# A minibinder for a Boletales GCR1-like protein

A tryptophan in a short strand lies amid the site considered here, with leucines nearby and arginines on the helices to either side. The target is a transcription activator GCR1-like domain-containing protein from Boletales, possibly just one domain of it, and the binder is a helical protein of 89 residues. All structures and effects on binding described here are computed predictions, not laboratory measurements.

Target sequence: MVTMSINSELPDTSTHCRDTSPSALLLFPLPVMDPSPPGADRCACHCNPNFWDWRVERLQKHGWELVCGELLPIYAFQPVTRITEIWDEHAAGLNGYLAVRDLDERWQARWRRNVNTLRTENCQRKKVAALVKTLTRKPNWSVNLALQFLRDKYETHPDFKKPRTFCDYLQKGGGSSMKDVLIVAQNYP

Starting binder: SGSSEERRRARRRRARRYARDIREIRSDVERANLSPSNRRIAEQLLAMAEEDIPDLEKAIEKGKEDIAEQVEEEIRAAIKLLREILAAA

The predicted pose of the binder on its target:
């Protein structure tokens, strides 16, 4: 809904410069040195901290970040307590976030940027998504049947109370754990 | 001042065009047979773009040219992505 703004939510910025210091967007860990010279040419408005705070806050409110002219979604992996919630996150999205499947389809690796925690968590959780996809290749197996299988055989198992433990299990043994799961699935009614 | 006013008028004209484009895109999204994922992406982008319009109008009114330019860039990027989503439907 477009709101006619008399009481605009624009931050209290008096900035004049448009051109942002490229280092401000990419190098937040740098020491806080004021690169703006006092006085003159006023490229200082490119460095106005209120302007950059306002821009970042507004983009984060909507869950998007503009990176080199491309809108990328801001993403955070959600806390999960069950293995099948990892599939839900992949296929439908949790807690208002986009589905990881959609992120992969539209932005490939770019949605992870250079954030190591996103890359690591994605690597682990995608093993569950891959398992579900592999299970659905079995004759007459739907996604629902694959999820019921995981609930019956693994979510109830005391060794897999934490979904991370299941992700770790799927990674181990050079694929032997994945084969073991598929063997259990062969006998599942 | 005259040059500044010409830029302000031009930006207002663009803002009206963006607003029209966003309304048309909203209607197109409502009619399109989008996948649930594409619909969710489109709705989030529309929400941002629709809020960006009053932000742009406020920045124009206050003469904050750098804010207005940045908001325009965001609107154009959102419109571009929305059109890509619609074209793939």
């Amino acid at each position: 809904m477009v709101t006619m703004s008399i009481n605009s939510e624009l931050p209290d910025t008096s900035t004049h410069c448009r051109d942002t210091s490229p280092s401000a967007l990419l190098l937040f860990p740098l020491p806080v040195m004021d690169p703006s010279p006092p006085g003159a040419d006023r490229c200082a408005c490119h460095c106005n901290p209120n302007f950059w705070d306002w821009r970042v806050e507004r983009l984060q409110k909507h869950g998007w970040e503009l990176v080199c002219g491309e809108l990328l979604p801001i993403y955070a992996f959600q806390p999960v307590t069950r293995i099948t919630e990892i599939w839900d996150e992949h296929a439908a999205g949790l807690n208002g976030y986009l589905a990881v499947r959609d992120l992969d389809e539209r932005w490939q690796a770019r949605w992870r940027r250079n954030v190591n925690t996103l890359r690591t968590e994605n690597c682990q959780r995608k093993k569950v998504a891959a398992l579900v996809k592999t299970l659905t290749r079995k004759p007459n197996w739907s996604v629902n049947l694959a999820l019921q299988f995981l609930r019956d055989k693994y979510e109830t198992h005391p060794d897999f109370k934490k979904p991370r433990t299941f992700c770790d299990y799927l990674q181990k043994g050079g694929g032997s754990s994945m084969k073991d799961v598929l063997i259990v699935a062969q006998n599942y009614p | 001042s005259g040059s500044s006013e010409e830029r302000r008028r031009a930006r207002r004209r663009r803002a009206r065009r963006y607003a029209r484009d966003i309304r048309e895109i909203r209607s197109d999204v409502e009619r399109a047979n989008l996948s649930p994922s594409n619909r969710r992406i489109a709705e989030q982008l529309l929400a941002m773009a629709e809020e960006d319009i009053p932000d742009l109008e406020k920045a124009i009114e206050k003469g904050k040219e750098d804010i207005a330019e940045q908001v325009e860039e965001e609107i154009r990027a959102a419109i571009k992505l929305l059109r890509e989503i619609l074209a793939a439907a």

The binder meets the target through its second and third helices. Each mutant is made from the incumbent, the best design so far, and compared with it. Substituted positions always belong to the binder.

## I41R and A77L

What happens with I to R at position 41 and A to L at position 77? I41 rests against the target's W64 and L98, and A77 against its L71.

Predicted binding is weaker, so the starting design stays. The binder shifts, R41 also reaches the target's W107, and L77 still meets its L71, but the binder's E73 leaves the target's L66. A charge among nonpolar side chains or extra bulk at position 77 could be responsible.

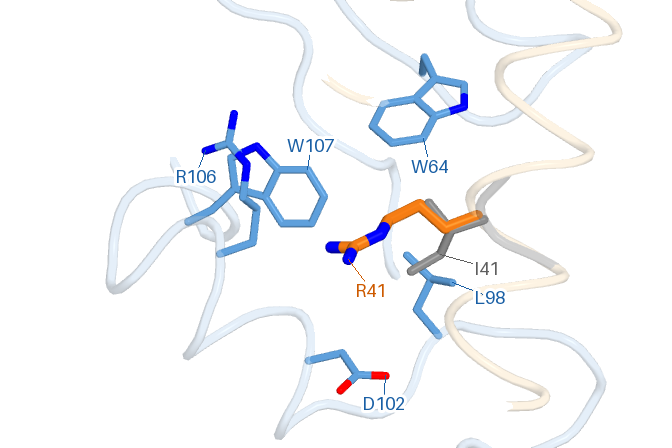
I41R near the target's W64, L98 and W107, with the old binder laid onto the new pose, the old side chain gray, the new one orange and target residues blue. In every panel, a dashed line is a polar contact in that particular model; the text goes by what most predictions agree on, which may be fewer bonds.

## K62H

Does K to H at position 62 matter? This lysine, in helix 2, has no lasting contact with the target.

The substitution is predicted to be tolerated, and the incumbent stays. Although the pose shifts, the histidine finds no steady partner either, which probably explains the level result.

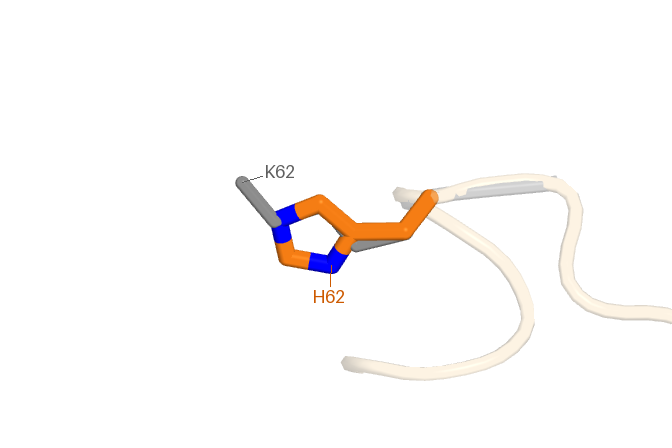
K62H, with the old binder laid onto the new pose and no target residue close enough to draw.

## I41M and D52L

How does the binder fare with I to M at position 41 and D to L at position 52? I41 lies against the target's W64 and L98, while D52 forms a salt bridge with its R58.

This mutant comes out ahead in the prediction and becomes the incumbent. In a shifted pose, M41 adds the target's W107 to its partners, L52 grazes the target's R58 and L59, and the binder's S37 hydrogen-bonds to the backbone of the target's A99. Flexible, uncharged methionine plausibly suits the tryptophan patch, though neither substitution can be credited alone.

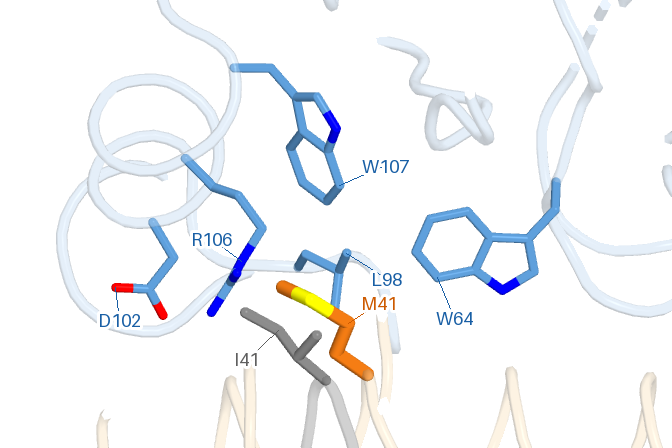
I41M beside the target's W64, L98 and W107.

## L45R

What does L to R at position 45 do? The leucine sits against the target's W64.

Predicted binding is far weaker, and the mutant is dropped. No reliable pose emerges, so its contacts cannot be read. The likely trouble is a long, charged side chain where leucine covered an aromatic ring.

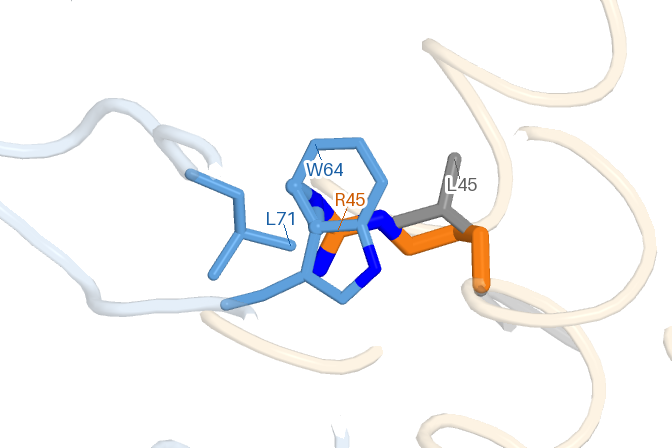
L45R with the target's W64 and L71.

## E51N, E73F and E74R

What follows from E to N at position 51, E to F at position 73 and E to R at position 74? E51 forms salt bridges with the target's R58 and K61 and a hydrogen bond with its H62. E73 touches the target's L66, and E74 pairs with its R55 while leaning on its L59.

The modelled interface deteriorates sharply, leaving the incumbent in place. The pose moves: N51 merely touches the target's H62, F73 meets its L66 and G69, and R74 meets its L59 and L66. Removing three acids and adding a base probably suits this positive surface poorly, but the blame cannot be divided.

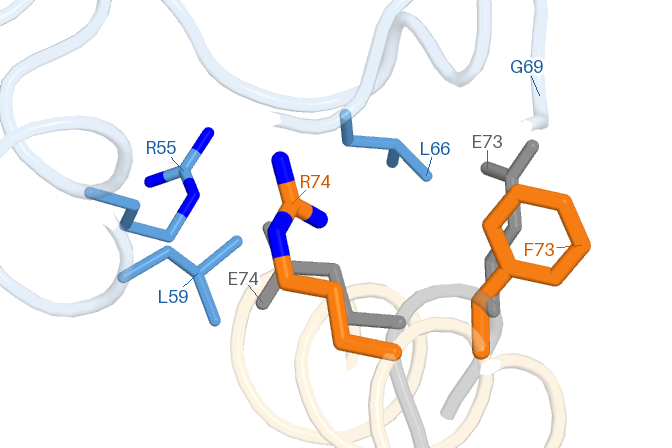
E74R and E73F near the target's R55, L59, L66 and G69.

## Q70A

What is the effect of Q to A at position 70? This helix 3 glutamine hydrogen-bonds to the target's R55.

Predicted binding is essentially unchanged, and the glutamine stays. A70 only brushes the target's F51 and R55, suggesting that the neutral hydrogen bond contributes little.

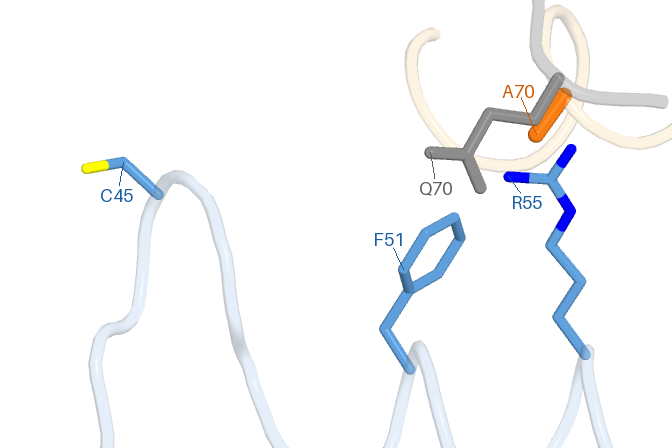
Q70A near the target's C45, F51 and R55.

## L52F and Q70R

What about L to F at position 52 with Q to R at position 70? L52 lightly touches the target's R58 and L59, and Q70 has its hydrogen bond to the target's R55.

The pair comes out level in the prediction and is not kept. F52 sits more fully against the target's R58 and L59, while R70 skims its V56 and L66. Both may be harmless, or their effects may cancel.

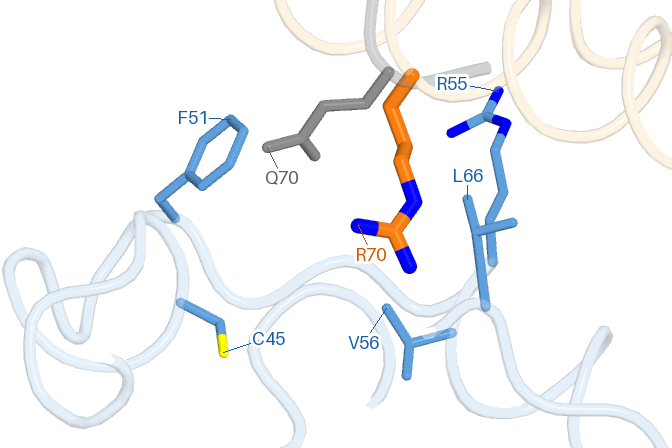
Q70R among the target's F51, R55, V56 and L66.

## L45F

How does L to F at position 45 turn out? The leucine's partner is the target's W64.

The result is a large predicted loss, so leucine remains. F45 still touches that tryptophan, but the binder shifts, losing its hydrogen bond to the target's A99 and its helix 3 contacts with the target's L66 and L59. With both arginine and phenylalanine faring badly, this position seems to have little room for anything larger than leucine.

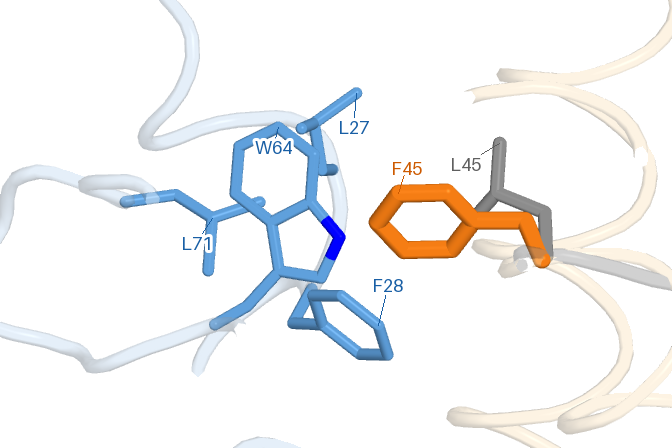
L45F near the target's F28, W64 and L71, with the old binder laid onto the new pose.

## M41R, L52F and V71N

What comes of M to R at position 41, L to F at position 52 and V to N at position 71? M41 contacts the target's W64, L98 and W107, L52 grazes its R58 and L59, and V71 has no steady partner.

The mutant falls far behind in the prediction and is discarded. The pose changes, with R41 keeping methionine's partners, F52 meeting the target's R58 and H62, and N71 hydrogen-bonding to its R58. The binder's E51 loses its bridge to that arginine as E74 gains one. R41 now appears in two predicted losses, making its charge a suspect, though it is never tested alone.

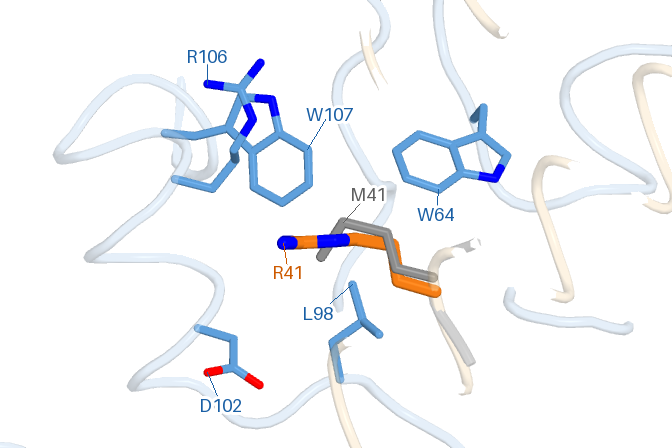
M41R beside the target's W64, L98, R106 and W107.

## M48S, L81S and I85D

What is the result of M to S at position 48, L to S at position 81 and I to D at position 85? M48 spans the target's L59, H62, W64 and L71. L81 lies against the target's W64, R106 and W107, and I85 just reaches its R106.

The combination is predicted to be severely damaging and is set aside. The model cannot place the binder with confidence. Small polar side chains presumably strip away much of the hydrophobic contact, and may also unsettle the binder's own fold.

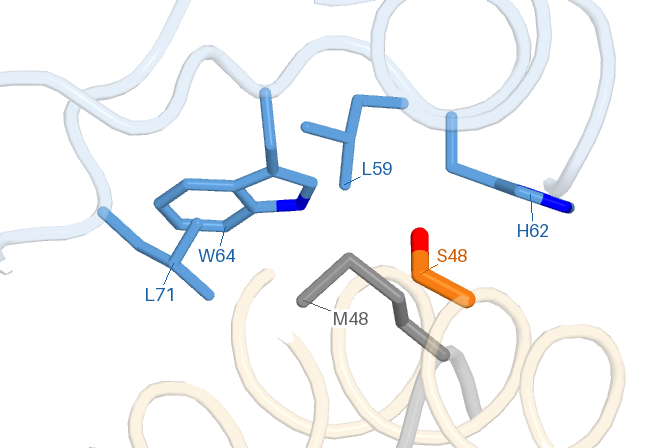
M48S with the target's L59, H62, W64 and L71.

## Q44R, E51M and L52E

Where do Q to R at position 44, E to M at position 51 and L to E at position 52 lead? Q44 brushes the target's H62, W64, G96 and L98. E51 bonds with the target's R58, K61 and H62, and L52 lightly meets its R58 and L59.

Predicted binding is weaker, and the incumbent holds. R44 hydrogen-bonds to the backbone of the target's G96, E52 bridges to its R58, and M51 retains only contact with its H62. The new bonds may not repay the loss of E51's polar network, although any of the three substitutions could contribute.

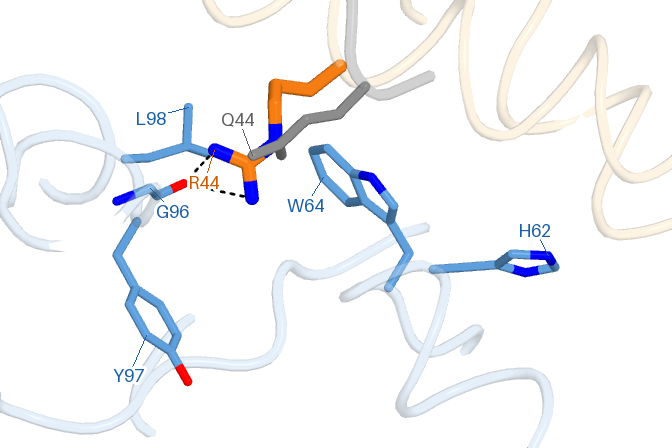
Q44R near the target's H62, W64, G96 and L98.

## Q70E

What does Q to E at position 70 bring? The glutamine's contact is a hydrogen bond with the target's R55.

It brings a predicted gain, and this mutant becomes the incumbent. E70 forms salt bridges with the target's R55 and R58. The binder's E51, D55 and E74 each give up a bridge to one of these arginines, while its L52 settles against the target's R58 and L59. Since glutamate is about the size of glutamine, and alanine made no predicted difference, a well-placed negative charge is the likely cause.

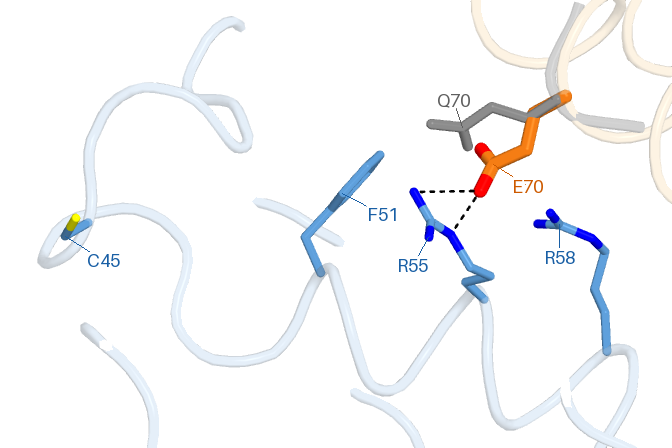
Q70E near the target's F51, R55 and R58.

## K62H with E70 present

How does K to H at position 62 behave in this incumbent? The lysine still has no steady target partner.

The prediction is again about even, and the substitution is not adopted. The histidine now touches the target's H46 and W52, and the binder's K64 and I67 also reach that tryptophan. These added contacts do not explain the unchanged outcome.

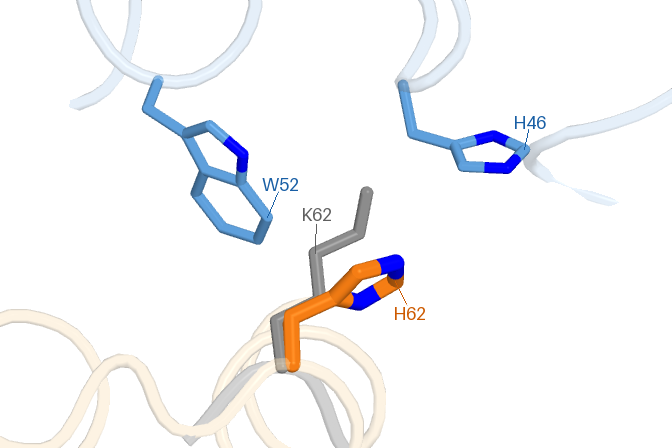
K62H near the target's H46 and W52, with the old binder laid onto the new pose.

## E74D and E84D

What happens with E to D at position 74 and E to D at position 84? E74 bridges to the target's R58 and rests on its L59, while E84 has only a glancing contact with its R106.

The modelled interface deteriorates, so both glutamates stay. D84 remains marginal, and D74 pairs with the target's R55 instead. The binder's E70 loses the target's R58, which its E51 and D55 take up. Charge is preserved, so the shorter reach may matter, as may aspartate's poorer fit in helices.

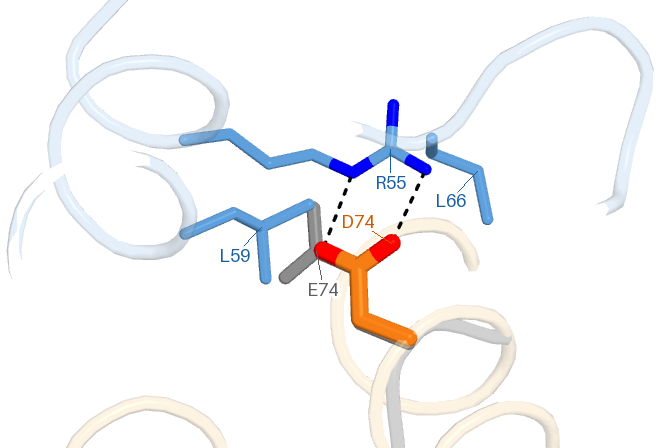
D74 replacing E74 beside the target's R55, L59 and L66.

## M41F

How does M to F at position 41 compare? Methionine lies against the target's W64, L98 and W107.

Phenylalanine comes out behind in the prediction and is not retained. It keeps those partners and adds the target's D102, but the binder's R40 loses a hydrogen bond to the backbone of the target's Y97. A rigid ring may fit this patch less comfortably than a flexible chain.

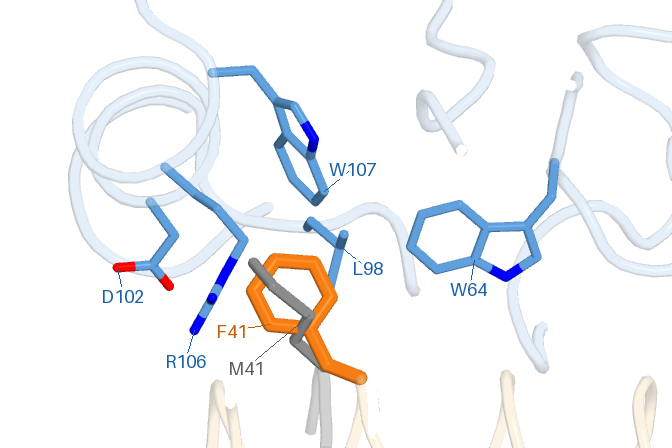
M41F beside the target's W64, L98, D102 and W107.

## N38L, K62H and V71I

What results from N to L at position 38, K to H at position 62 and V to I at position 71? N38 grazes the target's D102 and R106, K62 has no steady contact, and V71 now leans on the target's R58.

The set is predicted to be advantageous and is carried forward. L38 rests on the target's D102, the new histidine brushes its W52, and I71 stays against its R58. The binder's S37, R40 and K58 gain contacts with the target's A99, G96 and W52, respectively. Histidine alone made no predicted difference, hinting that added nonpolar surface at position 38 or 71 helps, though neither is isolated.

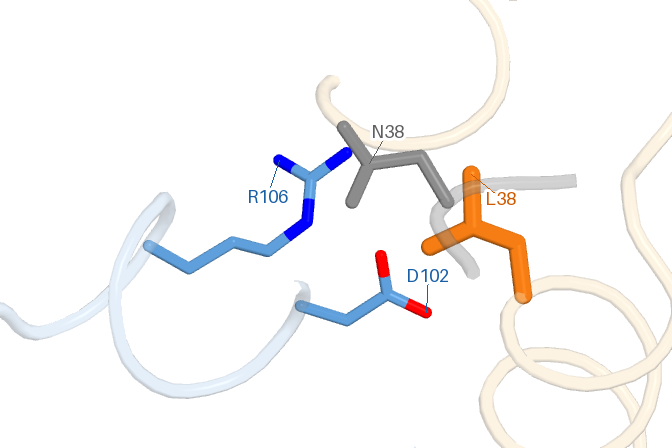
N38L near the target's D102 and R106.

## The resulting design

That mutant is the best overall, with a confidently modelled interface and much stronger predicted binding than the start. It carries N38L, I41M, D52L, K62H, Q70E and V71I.

Final binder: SGSSEERRRARRRRARRYARDIREIRSDVERANLSPSLRRMAEQLLAMAEELIPDLEKAIEHGKEDIAEEIEEEIRAAIKLLREILAAA

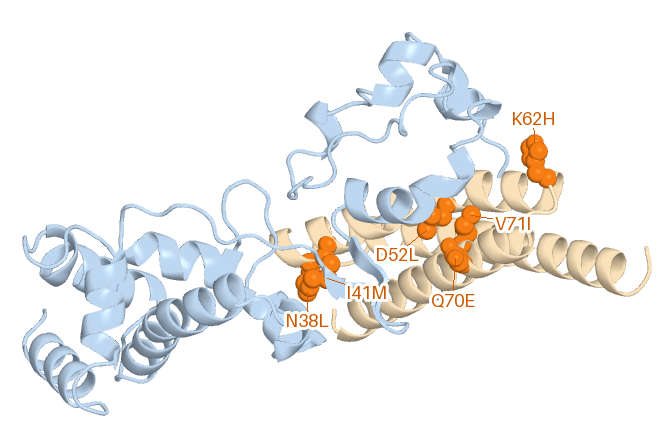
The whole final complex, with the target pale blue, the binder pale orange and side chains that differ from the start as orange spheres.

## What does this target want from a binder?

The predictions favor a hydrophobic center over the target's W64 and its neighbors L59, L71, L98 and W107, supplied by the binder's M41, L45, M48 and L81. Fit appears to matter: position 45 prefers leucine to phenylalanine or arginine, and position 41 prefers methionine to phenylalanine.

Beside this center, they favor glutamates at binder positions 51, 70 and 74, facing the target's K61, R55 and R58, with the clearest evidence at position 70. Nonpolar side chains at positions 38, 52 and 71 accompany predicted gains, though only in combination with other substitutions. The binder's S37 and R40 add hydrogen bonds to the target's loop backbone, while position 62 accepts lysine or histidine.

The predictions argue against putting charged or small polar residues in the hydrophobic center, crowding it with aromatic rings, and removing or shortening the acids that face the target's basic helix.